Mutating a nanobody against a winged helix DNA-binding domain-containing protein

The target is a winged helix DNA-binding domain-containing protein: MYNELDPVLSTPVRLAVVSALIKMKQADFSYLMEITKTTQGNLSHQLKKLNEAEYIEVIKTFKGNYPHTICKLTAKGRKAFEKYVEDIKKYLHL

The starting nanobody, numbered sequentially rather than by an antibody scheme: DVQLQESGGGLVQAGGSLRLSCAASGSIDSFYAVGWWRQAPGKEREFVARILNNEIIKLADSVKGRFTISIDSAENTLALQMNRLKPEDTAVYYCFAYRILLYWGQGTQVTVSS

Here is the predicted structure of the unmutated complex.
Amino acid sequence: MYNELDPVLSTPVRLAVVSALIKMKQADFSYLMEITKTTQGNLSHQLKKLNEAEYIEVIKTFKGNYPHTICKLTAKGRKAFEKYVEDIKKYLHL
Amino acid sequence: DVQLQESGGGLVQAGGSLRLSCAASGSIDSFYAVGWWRQAPGKEREFVARILNNEIIKLADSVKGRFTISIDSAENTLALQMNRLKPEDTAVYYCFAYRILLYWGQGTQVTVSS
Repeated sequence: MYNELDPVLSTPVRLAVVSALIKMKQADFSYLMEITKTTQGNLSHQLKKLNEAEYIEVIKTFKGNYPHTICKLTAKGRKAFEKYVEDIKKYLHL
Repeated sequence: DVQLQESGGGLVQAGGSLRLSCAASGSIDSFYAVGWWRQAPGKEREFVARILNNEIIKLADSVKGRFTISIDSAENTLALQMNRLKPEDTAVYYCFAYRILLYWGQGTQVTVSS
């Protein structure tokens, strides 16, 4: 059966962000820019979408006095990613 | 996306005052932090002041007692009141606003003559 894929995770940038955070304790904005290879504005937009879905926590902090945005995966985001992987396996015949 | 525009810079005698203003295309009080950095010629950009969650103010030690930072929600502006200015305060002053992304203005020149 082909289950509907989670629309929140069905964009390349959002999927890449969540996939990276599966392996990492946390990632900052600069690192996520490097791995997604998207614009700052688009990444900011996609992080907002993931945060609104409660898949990530966006931590606003400072390194010294300079702003430093950190993202972490939530339990809900981890569960959603695991389900996404199981659902897409049917599409890929795995 | 968010546009920031500084104004109020200029030339002033030492001991004088200037008031900088920063206008935002979005609501200035919707950001996690807003504030000011400055850069003197040949130096690294340095922190001046910020307001966190529209309430918590931090000032650099070099400007405490002389500078005041505030938000005017009605005018939708961030202000920096600079009193007892010194030649060492000469710099380009940059407004910043921070949500997920960090936004910068284009800067306004402040020149303090002796």

All structures and mutation effects here are inferred from computer predictions of the complex, not measured.

What happens if we change the binder's aspartate 29 to leucine and tyrosine 32 to phenylalanine, both in CDR1?

Result: The modelled interface improves, and this mutant becomes the working design. Phe32 still rests against target Lys60 and Phe62, although the hydrogen bond to the Lys60 backbone is gone. Binder residue 29 has no steady contact before or after, so the contacts leave the gain unexplained.

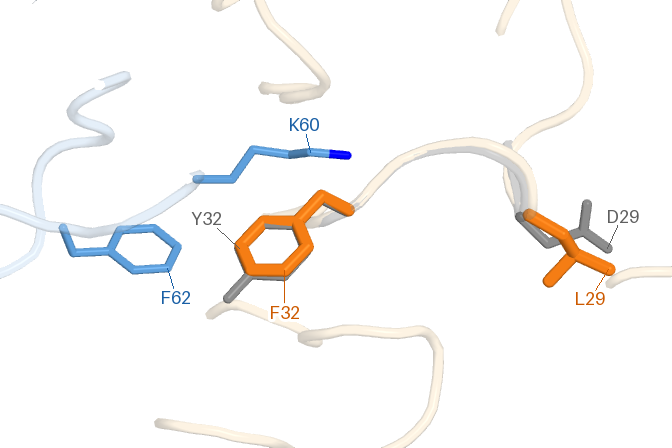
Tyrosine 32 to phenylalanine and aspartate 29 to leucine, with old side chains gray, new ones orange, and target Lys60 and Phe62 blue. Here and below, any dashes link polar atoms that lie close in one sampled model; the text follows the consensus of the predictions, so the two can differ.

How does the working design respond to tyrosine 98 to threonine and leucine 101 to tyrosine, in CDR3?

Result: The modelled interface deteriorates sharply, and neither mutation is kept. Tyr98 had packed against target Lys60, Phe62 and Pro67, hydrogen bonding to Thr69 and nearby backbone, while Leu101 met target Phe29, Gln40 and Ser44. The mutant cannot be placed reliably, so its contacts are unknown.

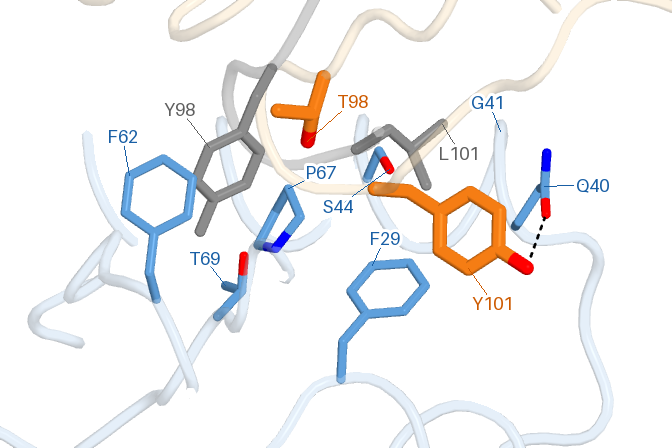
Tyrosine 98 to threonine and leucine 101 to tyrosine, with target Phe29, Gln40, Phe62 and Pro67.

What about tyrosine 98 to arginine with leucine 102 to valine, also in CDR3?

Result: There is a large deterioration in the modelled interface, and the pair is dropped. No trustworthy arrangement emerges. Arginine may be a poor substitute for the ring, and valine may fall short of target Tyr66 and Pro67, which Leu102 reaches.

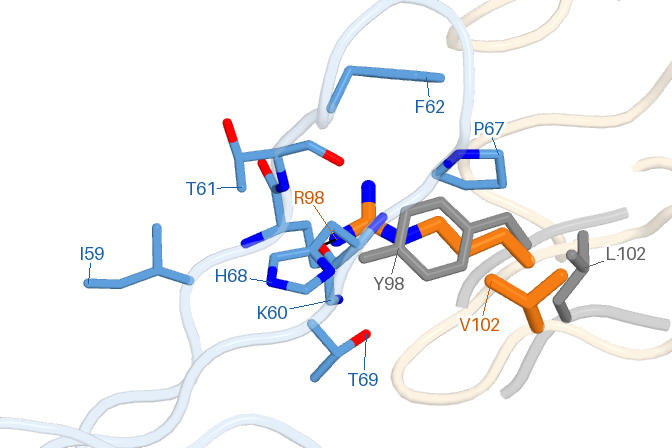
Tyrosine 98 to arginine and leucine 102 to valine, with target Lys60, Phe62 and Pro67.

Does leucine 52 to valine, in CDR2, make a difference?

Result: It improves the modelled interface, and Val52 joins the working design. Both side chains lie against target Phe62. The shorter, branched valine may fit that ring more comfortably, though the contacts themselves show no reason.

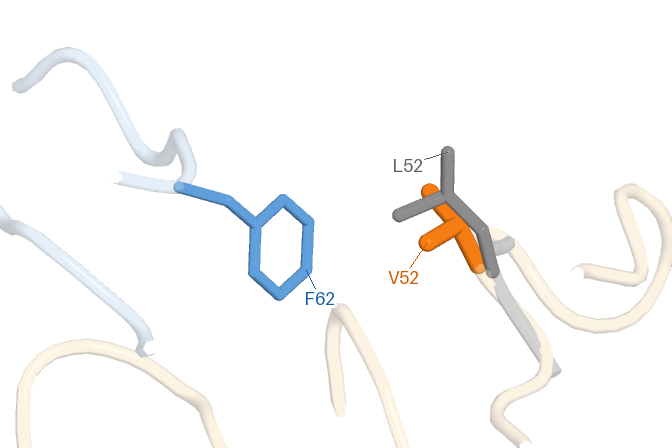
Leucine 52 to valine, beside target Phe62.

What follows from arginine 99 to aspartate, in CDR3?

Result: The modelled interface improves, so Asp99 is carried forward. Arg99 only grazed target Lys60, whereas aspartate forms a salt bridge with it. Replacing like charges with opposite ones probably accounts for the gain.

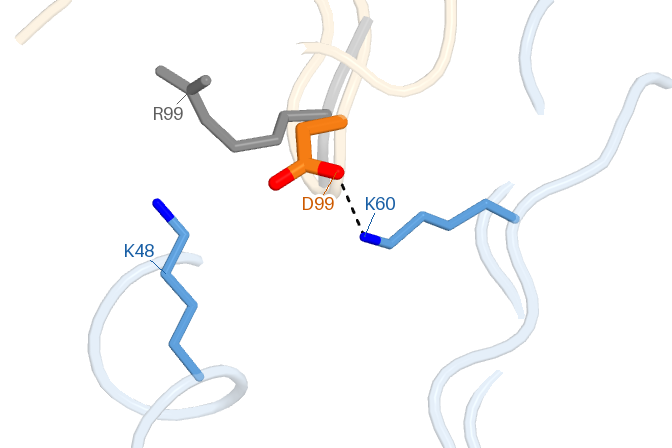
Arginine 99 to aspartate, with target Lys48 and Lys60.

Where do tyrosine 98 to valine and leucine 101 to aspartate take the binder?

Result: The modelled interface deteriorates greatly, and the working design stands. Val98 retains only target Pro67, losing the tyrosine's other packing and its hydrogen bonds. Asp101 keeps target Phe29 and hydrogen bonds to Gln40, but leaves Ser44. Binder Asp99 also shifts its salt bridge from target Lys60 to Lys48, suggesting that the loop settles differently.

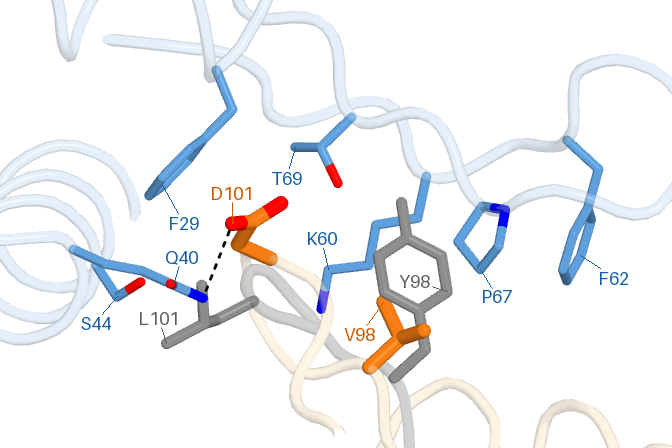
Tyrosine 98 to valine and leucine 101 to aspartate, with target Phe29, Gln40, Lys60 and Pro67.

And if CDR3 receives phenylalanine 96 to leucine and tyrosine 98 to aspartate?

Result: This mutant is set aside, its modelled interface much worse. Leu96 makes fuller contact with target Pro67. Asp98 touches that proline too and pairs with target Lys60, while binder Asp99 turns its charge toward Lys48. The new salt bridges apparently cannot replace the tyrosine's packing and hydrogen bonds.

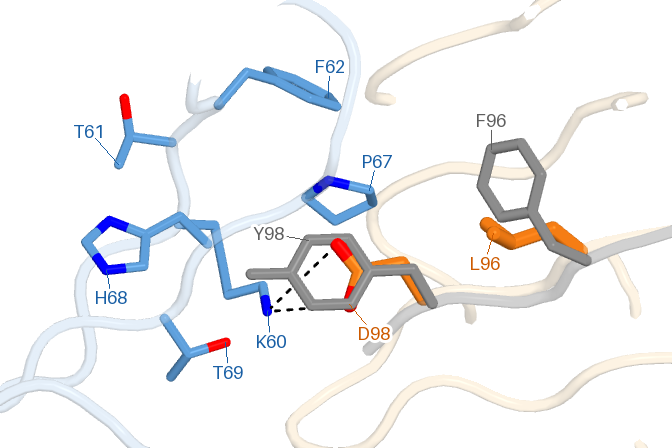
Tyrosine 98 to aspartate and phenylalanine 96 to leucine, with target Lys60, Phe62 and Pro67.

How does the binder fare with tyrosine 98 to isoleucine and isoleucine 100 to serine?

Result: A steep deterioration of the modelled interface rules out the pair. Ile100, in CDR3, had nestled among target Phe29, Ser44, Leu47, Lys48 and Val58. Small, polar serine would probably fill that largely greasy pocket poorly, but the mutant has no dependable placement, and Tyr98 is lost as well.

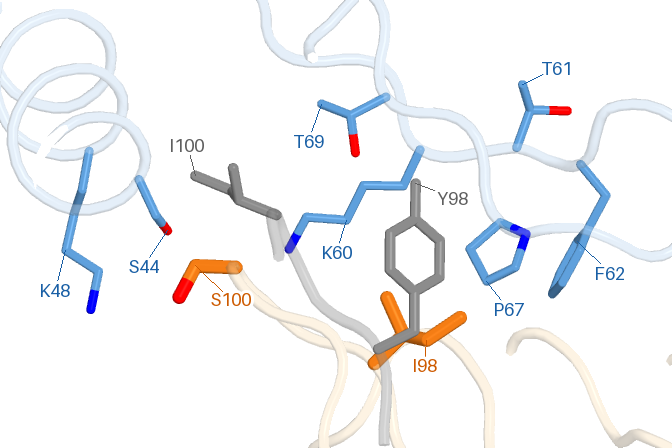
Tyrosine 98 to isoleucine and isoleucine 100 to serine, with target Ser44, Lys48, Phe62 and Pro67.

What would you expect from arginine 50 to isoleucine, in CDR2, with isoleucine 100 to tyrosine?

Result: The modelled interface deteriorates severely, and both are discarded. Ile50 stays against target Phe62 but cannot make arginine's hydrogen bond to Asn65. Tyr100 reaches target Lys60 and hydrogen bonds to Asn51, yet loses Phe29. Either loss could matter.

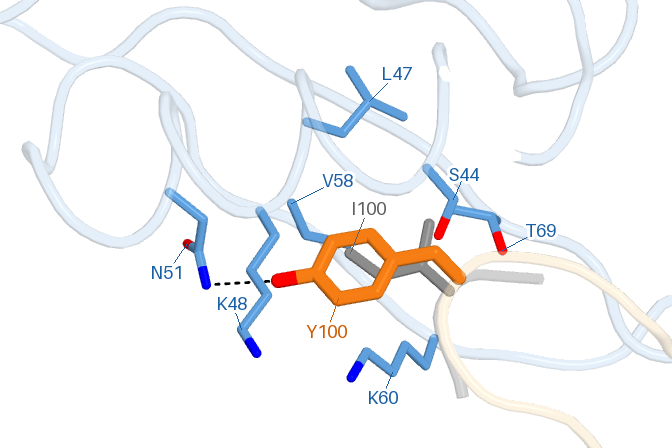
Isoleucine 100 to tyrosine, with target Leu47, Lys48, Asn51 and Val58.

What comes of lysine 58 to threonine, in CDR2, together with leucine 101 to asparagine?

Result: The modelled interface is essentially unchanged, and the working design stays. Thr58 gives up a hydrogen bond to target Asn65, and Asn101 keeps target Phe29 while leaving Gln40 and Ser44. The lost contacts appear to contribute little.

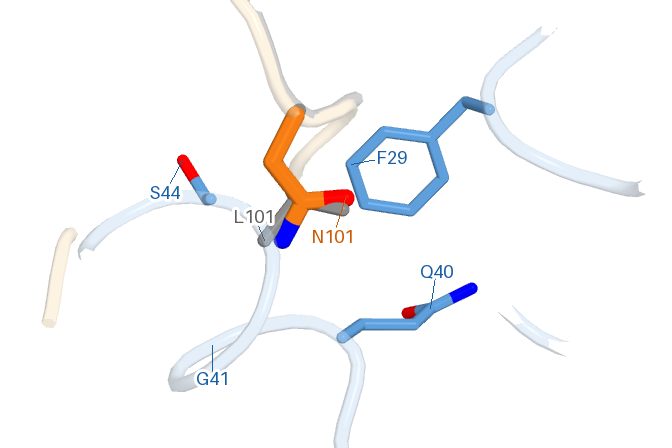
Leucine 101 to asparagine, with target Phe29, Gln40 and Ser44.

Suppose the binder takes tyrosine 98 to aspartate and leucine 102 to phenylalanine: what then?

Result: The modelled interface becomes far worse, so neither stays. Asp98 takes over binder Asp99's salt bridge to target Lys60, but lacks the tyrosine's contacts with Phe62, His68 and Thr69. Phe102 touches target Pro67 but loses Tyr66. A ring here does not seem to replace one at 98.

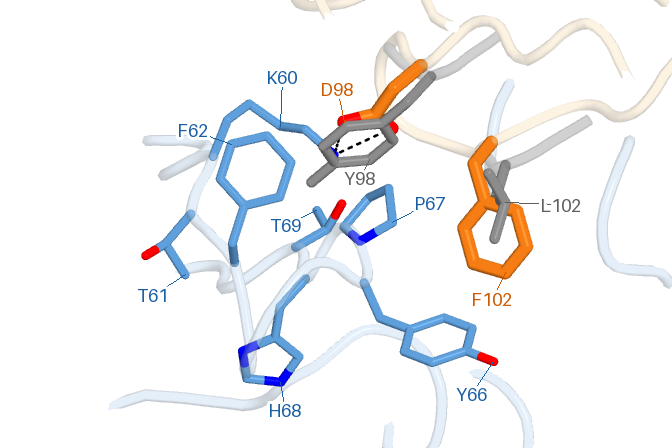
Tyrosine 98 to aspartate and leucine 102 to phenylalanine, with target Lys60, Tyr66 and Pro67.

What does the binder's isoleucine 100 to phenylalanine do alone?

Result: The modelled interface deteriorates, and Ile100 remains. Phe100 preserves the backbone hydrogen bond to target Thr69 and adds Asn51 and Lys60 as neighbours, but loses Phe29, as tyrosine did. Since isoleucine and phenylalanine are both hydrophobic, the pocket probably selects for shape.

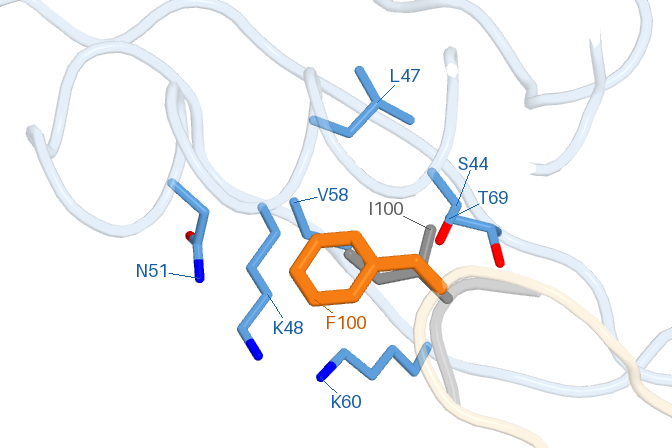
Isoleucine 100 to phenylalanine, with target Leu47, Asn51, Val58 and Lys60.

What if we change phenylalanine 32 to tyrosine, restoring the binder's original residue?

Result: The modelled interface holds about level, and Phe32 stays. The hydrogen bond to the backbone of target Lys60 returns, with the same packing partners. The hydroxyl seems unimportant, hinting that the earlier CDR1 gain owed something to binder Leu29, which has not been tested alone.

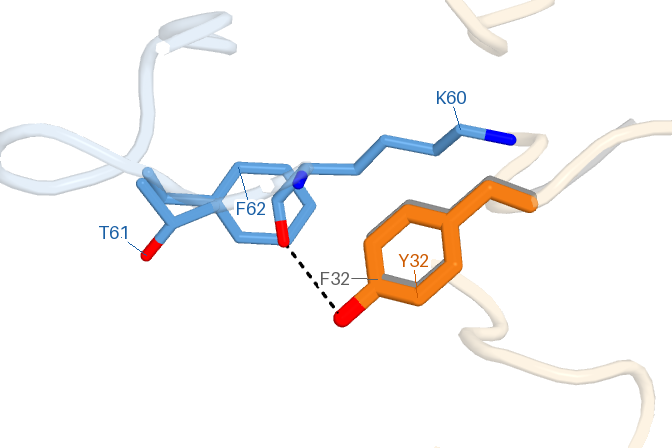
Phenylalanine 32 to tyrosine, with target Lys60, Thr61 and Phe62.

How does isoleucine 56 to glutamate, in CDR2, play out?

Result: Little changes in the modelled interface, and the mutation is not adopted. Neither side chain touches the target consistently, so the added charge presumably faces solvent.

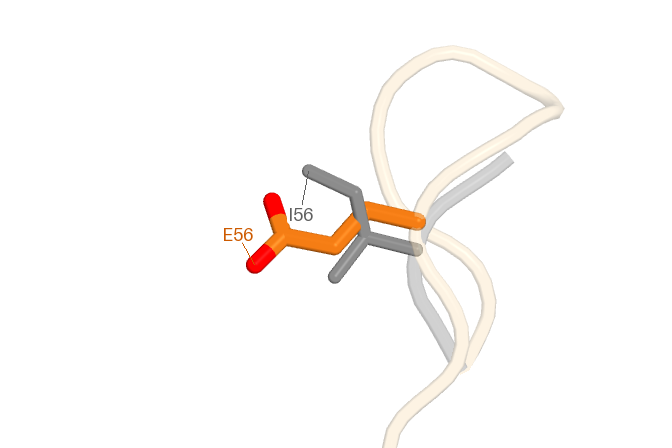
Isoleucine 56 to glutamate, with no target residue near enough to draw.

What happens to the binder with phenylalanine 32 to arginine and leucine 101 to arginine?

Result: The modelled interface comes out about the same, leaving the working design in place. Arg32 hydrogen bonds to the backbone of target Lys60 but leaves Phe62, which binder Ala33 now touches. Arg101 keeps leucine's partners, perhaps through its long hydrocarbon stem. Binder Arg50 loses its bond to target Asn65, Tyr98 its bond to the target's Thr69 backbone, and Ile100 its contact with target Val58, without evident net cost.

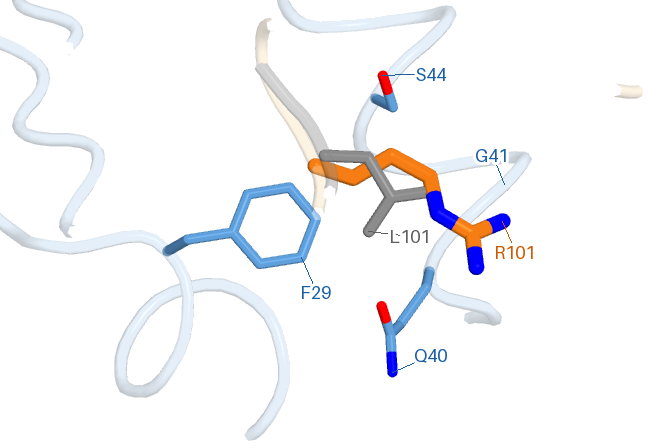
Leucine 101 to arginine, with target Phe29, Gln40 and Ser44.

What of the binder mutant combining phenylalanine 32 to tyrosine and aspartate 99 to lysine?

Result: Its modelled interface deteriorates sharply, and it is dropped. Tyr32 keeps the same packing partners, but Lys99 merely brushes target Lys60 and Thr69. The salt bridge disappears, and binder Ile100 loses target Val58. Because Tyr32 alone was neutral, the positive charge beside Lys60 is the likely cause.

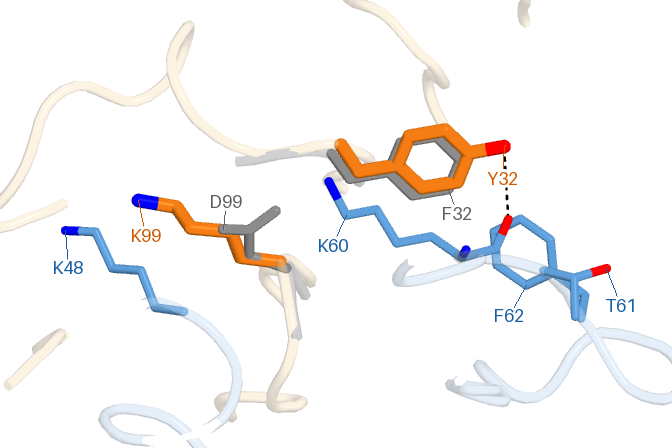
Phenylalanine 32 to tyrosine and aspartate 99 to lysine, with target Lys48, Lys60 and Phe62.

How does the binder take tyrosine 98 to threonine by itself?

Result: The modelled interface deteriorates, so Tyr98 is retained. Thr98 touches only target Pro67, giving up packing with Lys60 and Phe62 and hydrogen bonds to His68 and Thr69. This isolates a cost at position 98, probably because threonine cannot span those strand residues.

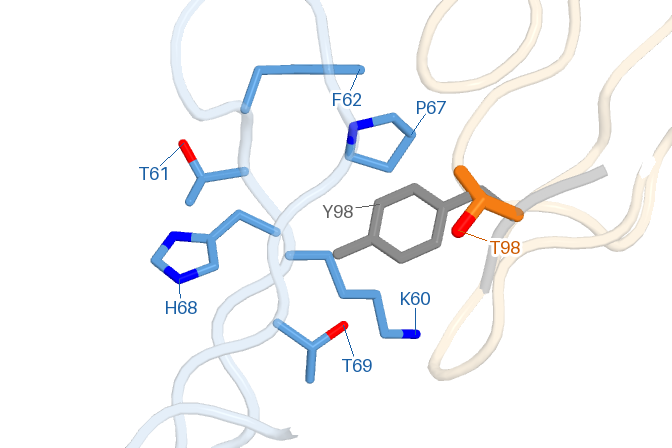
Tyrosine 98 to threonine, with target Lys60, Phe62, Pro67 and Thr69.

What do the binder's tyrosine 98 to glutamine and isoleucine 100 to tyrosine do together?

Result: The modelled interface suffers a large deterioration, and neither is kept. Gln98 holds only target Pro67, which binder Phe96 now also presses against. Tyr100 hydrogen bonds to target Asn51 but loses Phe29, Ser44 and Leu47. Packing seems to weaken on both strands and helices.

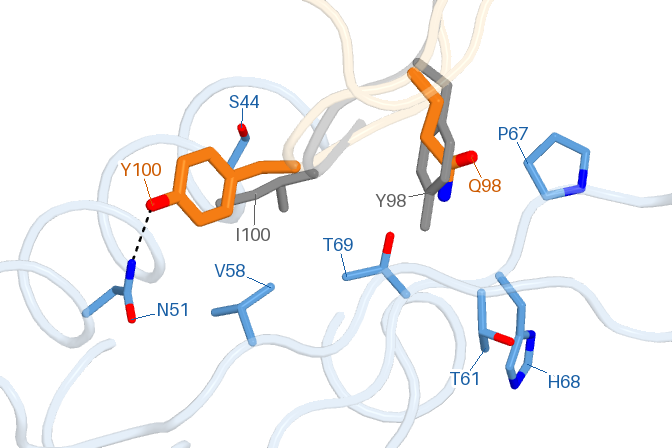
Isoleucine 100 to tyrosine and tyrosine 98 to glutamine, with target Ser44, Asn51, Val58 and Pro67.

The best design carries aspartate 29 to leucine, tyrosine 32 to phenylalanine, leucine 52 to valine and arginine 99 to aspartate. Its interface is confidently predicted and greatly improved over the start.

Its sequence is: DVQLQESGGGLVQAGGSLRLSCAASGSILSFFAVGWWRQAPGKEREFVARIVNNEIIKLADSVKGRFTISIDSAENTLALQMNRLKPEDTAVYYCFAYDILLYWGQGTQVTVSS

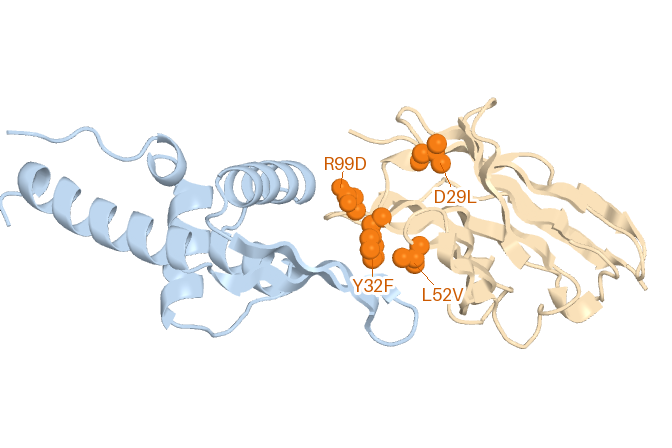
The whole final complex, with the target pale blue, the binder pale orange and the mutated side chains as orange spheres.

What, then, does this target want? The predictions favor a binder anchored by CDR3 positions 98 to 100. They favor tyrosine at 98, lying across target Lys60, Phe62 and Pro67 and hydrogen bonding to His68 and Thr69. At 99 they favor aspartate, to pair with target Lys60. At 100 they favor isoleucine, whose branched hydrophobic side chain sits among target Phe29, Leu47 and Val58.

Around that core, the predictions prefer valine to leucine at binder position 52, against target Phe62. Binder Leu29 is retained, though no contact explains its role. Binder positions 32, 56, 58 and 101 appear more tolerant. Leu102 is reasonably left against target Tyr66 and Pro67, though it was only ever changed along with Tyr98.

The predictions argue against replacing binder Tyr98, putting a positive charge at 99, or placing an aromatic ring at 100, even when the substitution brings a new hydrogen bond or salt bridge.